Researcher: The target is an SRPBCC family protein, with this sequence: MENLSSYESRIGKIRSGEEKIFNFVTDMRNFSRFLPGHTVENWEASADKCSFEVSPVGKSRISIVRKDPYNTVKYTGYGLNNTEFNLWVQLKELHANDTRVKLTIKADLNPGLKMLASKYIKDFLDKLVSGMEEFKDWDNTNC

The starting binder is a nanobody, numbered sequentially rather than by an antibody scheme: DVQLVESGGGLVQPGGSLRLSCAASESLSSSDILAWYRQGPGEQRELVAVIVGSRLTGYADSVKGRFTISRDNAKNMVYLLMSNLRPEDTAVYYCNRDDKSPWGQGTQVTVSS

The two are predicted to dock like this:
Amino acid sequence: MENLSSYESRIGKIRSGEEKIFNFVTDMRNFSRFLPGHTVENWEASADKCSFEVSPVGKSRISIVRKDPYNTVKYTGYGLNNTEFNLWVQLKELHANDTRVKLTIKADLNPGLKMLASKYIKDFLDKLVSGMEEFKDWDNTNC
Amino acid sequence: DVQLVESGGGLVQPGGSLRLSCAASESLSSSDILAWYRQGPGEQRELVAVIVGSRLTGYADSVKGRFTISRDNAKNMVYLLMSNLRPEDTAVYYCNRDDKSPWGQGTQVTVSS
Repeated sequence: MENLSSYESRIGKIRSGEEKIFNFVTDMRNFSRFLPGHTVENWEASADKCSFEVSPVGKSRISIVRKDPYNTVKYTGYGLNNTEFNLWVQLKELHANDTRVKLTIKADLNPGLKMLASKYIKDFLDKLVSGMEEFKDWDNTNC
Repeated sequence: DVQLVESGGGLVQPGGSLRLSCAASESLSSSDILAWYRQGPGEQRELVAVIVGSRLTGYADSVKGRFTISRDNAKNMVYLLMSNLRPEDTAVYYCNRDDKSPWGQGTQVTVSS
């Protein structure tokens, strides 16, 4: 029985269809397109996993572990102090080219990480959603 | 194992300030989760502040706005600046690498008239 810490983004609005968004985010080579410009270093990626460094967190890794076309992608990752986490991207197309997105992180955090996470993880998730809302090239992969 | 040795405690009047220091026996990584804990008489040890790198900080509600954690990796030091101290801040204070290091002796802080 686990009592995982859970953090959710706000609900974002993306002007594209859920299938296009799903196909784009299930290629990890595209993931950097949503990160703030110069916030990551040593980016490496394949279709199903990526790694990068971000100060002061350090080396982070993310891999796709489940694809539920076309509404849910689950990732697993490792971040600060090699802490394991899960990330979900959830999509719901309401109308043609009008899709809602929510991001969720769950992790088993010790007290120090919980104290930090209550301040920083939600802001990070909300920034990712904002990047997705501003992104326009859902049809064009740059692999 | 990294050994962490606390110092800087003492007797101070309410409203006073102290800076606690924590010396590490070897280099600390910028990604280490460094923390200050305290244990009052008859109480369990509680987490009061945490830092990763130089900028990611967190605090217990009871000390927010009064305590500041910082670090100096060049000197292998972690600090806790305590301001506007209250009698309930009386405790032995410990620093640790988020349960990765042996606990030190701590440093006593006593806030009394």

Modeller: All the structures and binding effects discussed here are predicted by computation, and none is measured.

Researcher: Does the binder mutant with I33→L and D98→T leave binding intact?

Modeller: Yes, predicted binding is essentially untouched. In CDR1, I33 rests against the target's L80, N81 and L113. Leucine, the same size but branched farther from the backbone, keeps L113 and trades the other two for target G112 and L116. In CDR3, D98 only grazes target N110, and threonine grazes N110 and N81. The pair seems to move contacts around without a net gain, and neither mutation is kept.

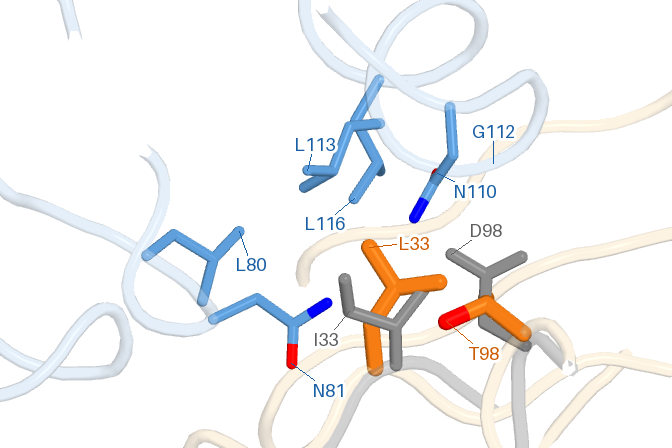
I33→L and D98→T, with old side chains in gray, new ones in orange, and target L80, N81, N110, G112, L113 and L116 in blue. Dashes in these pictures mark polar contacts in a single prediction; the discussion ignores those that don't recur across predictions.

Researcher: Describe the binding consequence of pairing I33→L with R55→T instead.

Modeller: Improvement, as predicted. L33 again settles against target G112, L113 and L116. In CDR2, R55 only brushes target Y120, whereas T55 makes a backbone hydrogen bond to it. A shorter side chain may let the loop sit closer, though neither mutation appears alone, so the credit belongs to the pair. This mutant becomes the best design so far.

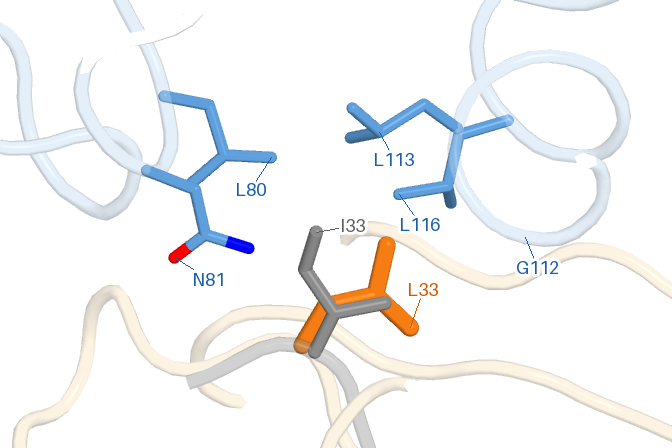
I33→L beside target L80, N81, G112, L113 and L116.

Researcher: Judge V52→L on that new background: does binding to the target drop?

Modeller: Yes, it is predicted to drop. V52 in CDR2 nestles against target P56, L80 and L116, and leucine holds only L80 and L116. Binder L56 picks up target L116, but binder D98 loses a hydrogen bond it has to target N81 in the best design so far. Both side chains are hydrophobic, so the likely problem is fit, with the longer one displacing its neighbours. V52 stays.

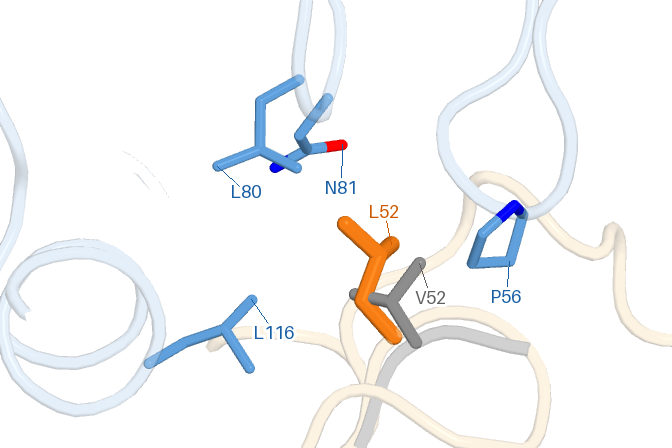
V52→L with target P56, L80, N81 and L116.

Researcher: How does binding shift, if at all, with L33→Y and V52→Y together?

Modeller: It shifts downward in the prediction. Y33 keeps target G112 but gives up L113 and L116, while Y52 exchanges target P56 for N81. Binder L56 gains target L116, but binder V50 comes away from target G112, and the bond from binder D98 to target N81 goes. Two large rings with polar tips are probably more than this hydrophobic patch accommodates. Neither is kept.

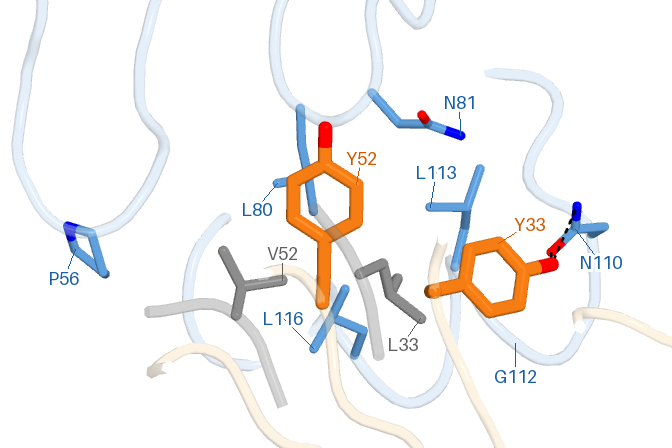
L33→Y and V52→Y among target P56, L80, N81, G112, L113 and L116.

Researcher: Does S31→T leave binding intact?

Modeller: Yes, computed binding is about the same. Serine at this CDR1 position lies at the fringe of target P56, V57, G58, L80 and N81, and so does threonine. The added methyl group apparently finds nothing to press against, and the design retains S31.

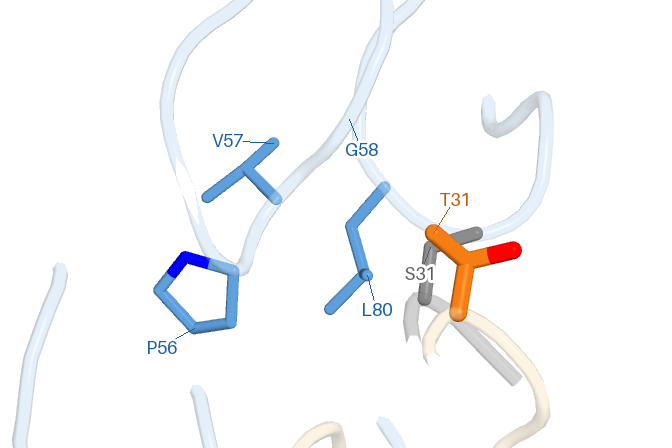
S31→T near target P56, V57, G58 and L80.

Researcher: What is the consequence of G58→A in the binder?

Modeller: Improvement, according to the prediction. Glycine at this CDR2 position hardly reaches target M115 and L116, while alanine's methyl group sits against both. Next door, binder T57 gains a backbone hydrogen bond to target K119. The methyl plausibly fills a small gap beside the target helix, and alanine may also steady the backbone. G58→A joins I33→L and R55→T in the best design so far.

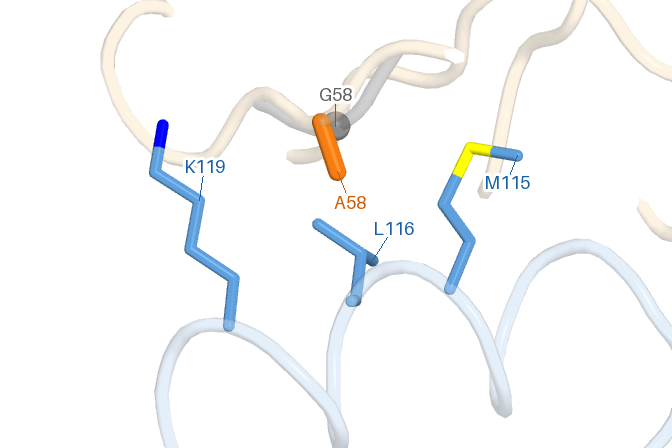
G58→A with target M115, L116 and K119.

Researcher: Judge the mutant with S30→N and T57→N: does binding drop?

Modeller: No, predicted binding climbs. N57 in CDR2 preserves threonine's backbone hydrogen bonds to target K119 and Y120, and adds a side-chain hydrogen bond to K119. Binder A58 now also lies against K119, and binder D98 gains a backbone hydrogen bond to target N110. Position 30 in CDR1 remains peripheral, skimming target P56 as serine and both S55 and P56 as asparagine. The contacts point toward N57, whose amide reaches farther than threonine's hydroxyl, but this mutant does not separate the two. Both are carried forward.

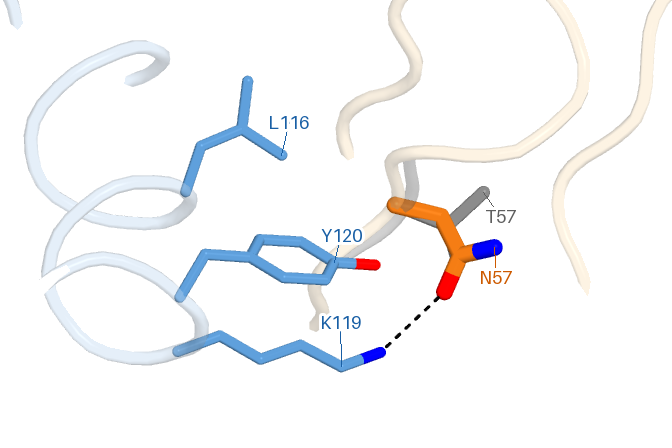
T57→N with target L116, K119 and Y120.

Researcher: Can you tell me how binding shifts, if at all, with the binder's L56→P?

Modeller: It shifts sharply downward in the prediction. L56 in CDR2 lies against the rings of target P56 and Y120. The proline mutant has no reliably placed complex, so its contacts cannot be read. Proline lacks leucine's reach, has no backbone NH and restricts the chain's shape, so it may distort the stretch where binder T55 and N57 bond to the target. L56 stays.

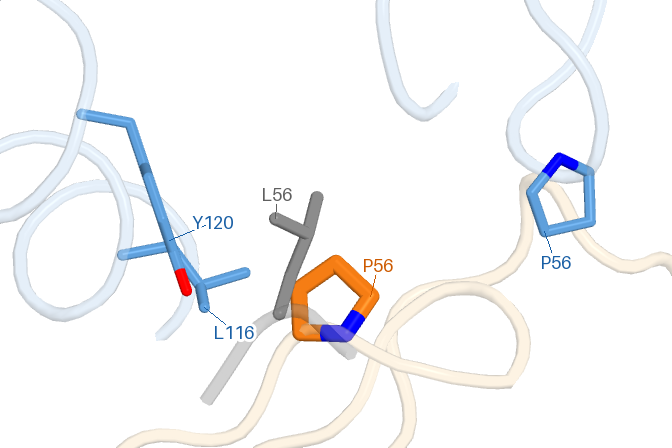
Binder L56→P with the target's P56, L116 and Y120.

Researcher: Do N57→G and D98→T together leave binding intact?

Modeller: No, they are expected to impair it. G57 retains the backbone bonds to target K119 and Y120 but has no side chain to bond with K119. D98 by now has both its backbone bond to target N110 and a hydrogen bond to the backbone of target G112, whereas threonine makes no lasting contact. Binder T55 also loses its bond to target Y120. With polar contacts gone from two loops, either mutation could be responsible, and both are dropped.

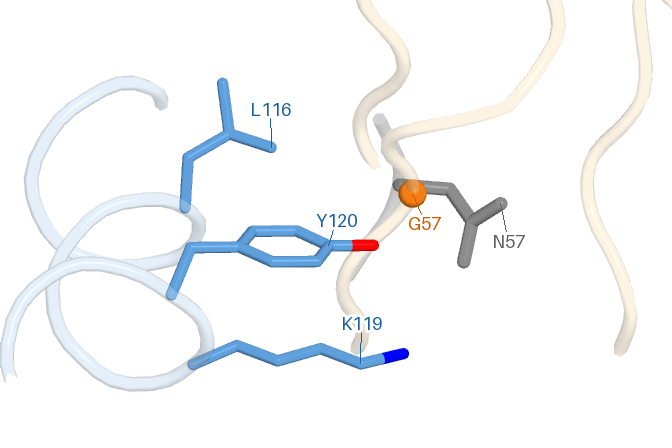
N57→G beside target L116, K119 and Y120.

Researcher: Give me a verdict on the binding consequence of T55→E.

Modeller: None, to judge by the prediction. Glutamate makes the same backbone hydrogen bond to target Y120 as threonine. That bond does not use the binder's side chain, which probably explains why a longer, charged one is tolerated. The best design so far keeps T55.

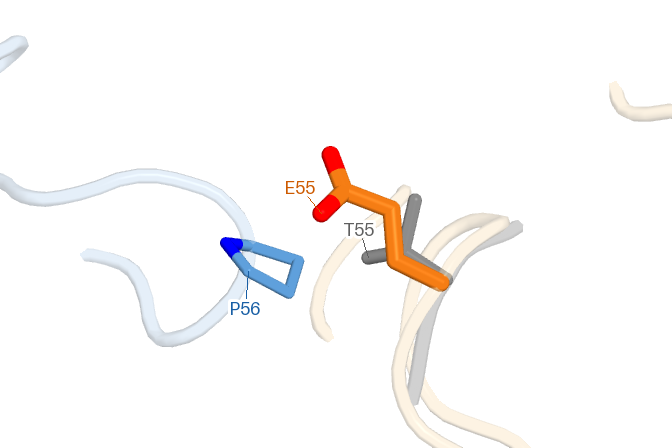
T55→E near target P56.

Researcher: Judge N30→D with A58→S: does binding drop?

Modeller: No, modelled binding holds steady. D30 stays at the margin, glancing off target P56 but no longer S55. S58 keeps alanine's contacts with target M115, L116 and K119, and adds a hydrogen bond to the M115 backbone, while binder D98 loses its backbone bond to target N110. Serine seems small enough to fit, and its new bond may merely offset that loss or the cost of taking a hydroxyl out of water. Neither mutation is adopted.

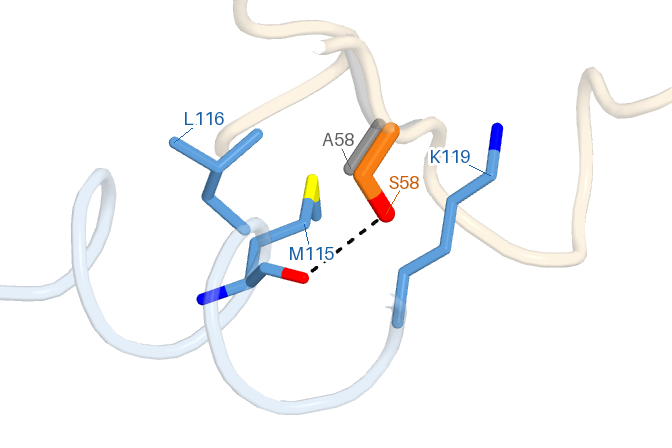
A58→S with target M115, L116 and K119.

Researcher: Which way does binding shift, if at all, with T55→I and N57→D?

Modeller: The predicted shift is downward. I55 keeps the backbone bond to target Y120. D57 keeps its backbone bonds too, forms a salt bridge with target K119 where asparagine has a hydrogen bond, and adds a hydrogen bond to Y120. Elsewhere, binder D98 loses its backbone bond to target N110. These contacts do not readily explain the decline. Stripping water from a charged group can cost more than a salt bridge repays, but the isoleucine could also be at fault. T55 and N57 remain.

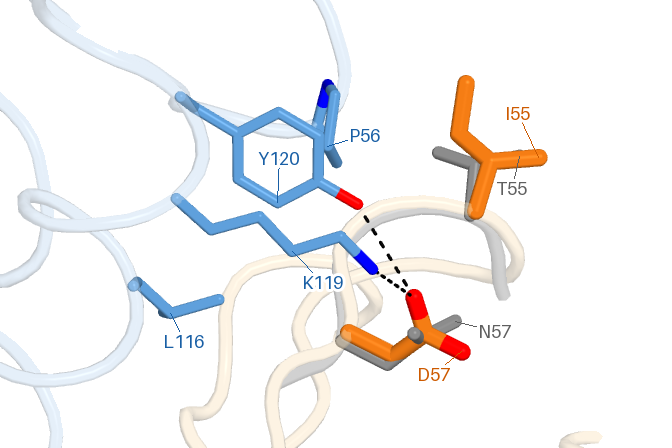
T55→I and N57→D with target P56, L116, K119 and Y120.

Researcher: Does the binder's L56→I leave binding intact?

Modeller: No, it impairs predicted binding. Isoleucine still meets target P56 and Y120, but binder V52 loses target L116, and binder T55 loses its backbone bond to Y120. Branching next to the backbone may nudge the loop out of place. Together with the proline result, this suggests that position 56 helps set the shape of CDR2. Leucine is retained.

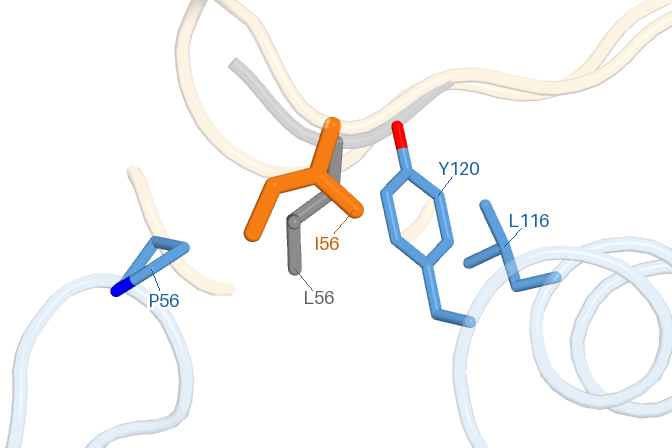
Binder L56→I with the target's P56, L116 and Y120.

Researcher: Sum up the binding consequence of A58→W.

Modeller: Decline, as computed. Alanine touches target M115, L116 and K119, but tryptophan manages only M115. The binder's framework residue L47 also parts from target P111, and binder V50 from target M115. A space that suits alanine or serine appears too tight for an indole ring, which may prop the surfaces apart. A58 stays.

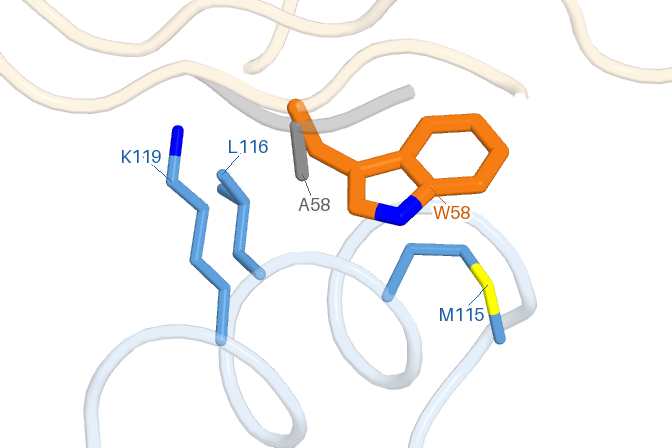
A58→W beside target M115, L116 and K119.

Researcher: Judge the mutant with N57→T and A58→S: does binding drop?

Modeller: Yes, it drops in the prediction. T57 keeps the backbone bonds to target K119 and Y120 but loses the side-chain bond to K119. S58 again preserves alanine's contacts and bonds to the backbone of target M115. Since A58→S is tolerated alongside N30→D, losing asparagine at 57 is the likelier cause, although that is an inference from double mutants. Neither mutation is kept.

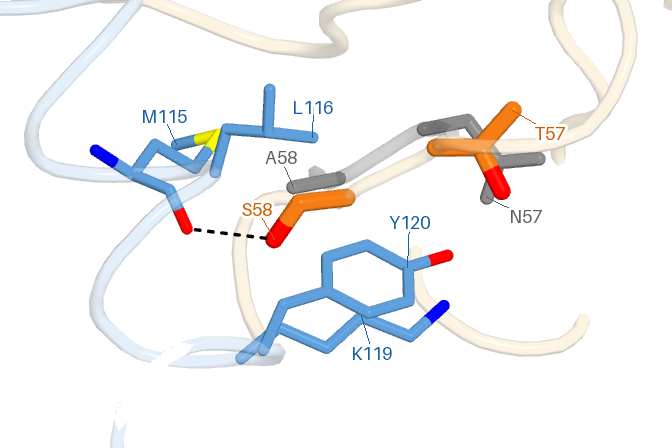
N57→T and A58→S with target M115, L116, K119 and Y120.

Researcher: Which design comes out best overall?

Modeller: The one carrying S30→N, I33→L, R55→T, T57→N and G58→A. Its predicted binding is far better than the starting design's, and its interface is modelled with confidence. Its sequence is: DVQLVESGGGLVQPGGSLRLSCAASESLSNSDLLAWYRQGPGEQRELVAVIVGSTLNAYADSVKGRFTISRDNAKNMVYLLMSNLRPEDTAVYYCNRDDKSPWGQGTQVTVSS

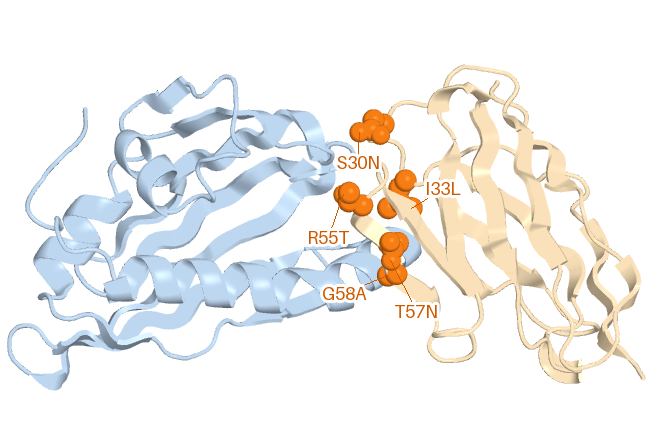
The whole final complex, with the target in pale blue, the binder in pale orange and the side chains that differ from the start as orange spheres.

Researcher: What does this target want from a binder?

Modeller: The predictions favor small and medium aliphatic side chains, mostly from CDR2, fitted against the target's helical stretch from P111 to Y120 and its nearby P56 and L80. Binder L33, L47 and V50 together cover target P111, G112, L113, M115 and L116. Valine at binder position 52 links target P56, L80 and L116, and leucine at 56 spans target P56 and Y120. Binder position 58 does well with a small side chain: alanine beats glycine, and serine appears tolerated.

Around that core, they favor hydrogen bonds. The binder's backbone at 55 and 57 engages target Y120, asparagine at 57 holds target K119 through both backbone and side chain, and binder D98 reaches target N110 and G112. Binder positions 30 and 31 seem to allow conservative swaps, and 55 accepts glutamate as readily as threonine.

They argue against extra bulk in the binder's core, whether leucine at 52, tyrosines at both 33 and 52, or tryptophan at 58. They also disfavor isoleucine and especially proline at 56, and every mutant that replaces N57 fares worse, though each carries a second mutation. An added hydrogen bond or salt bridge does not by itself promise better predicted binding, so weigh it against what the rest of the interface loses.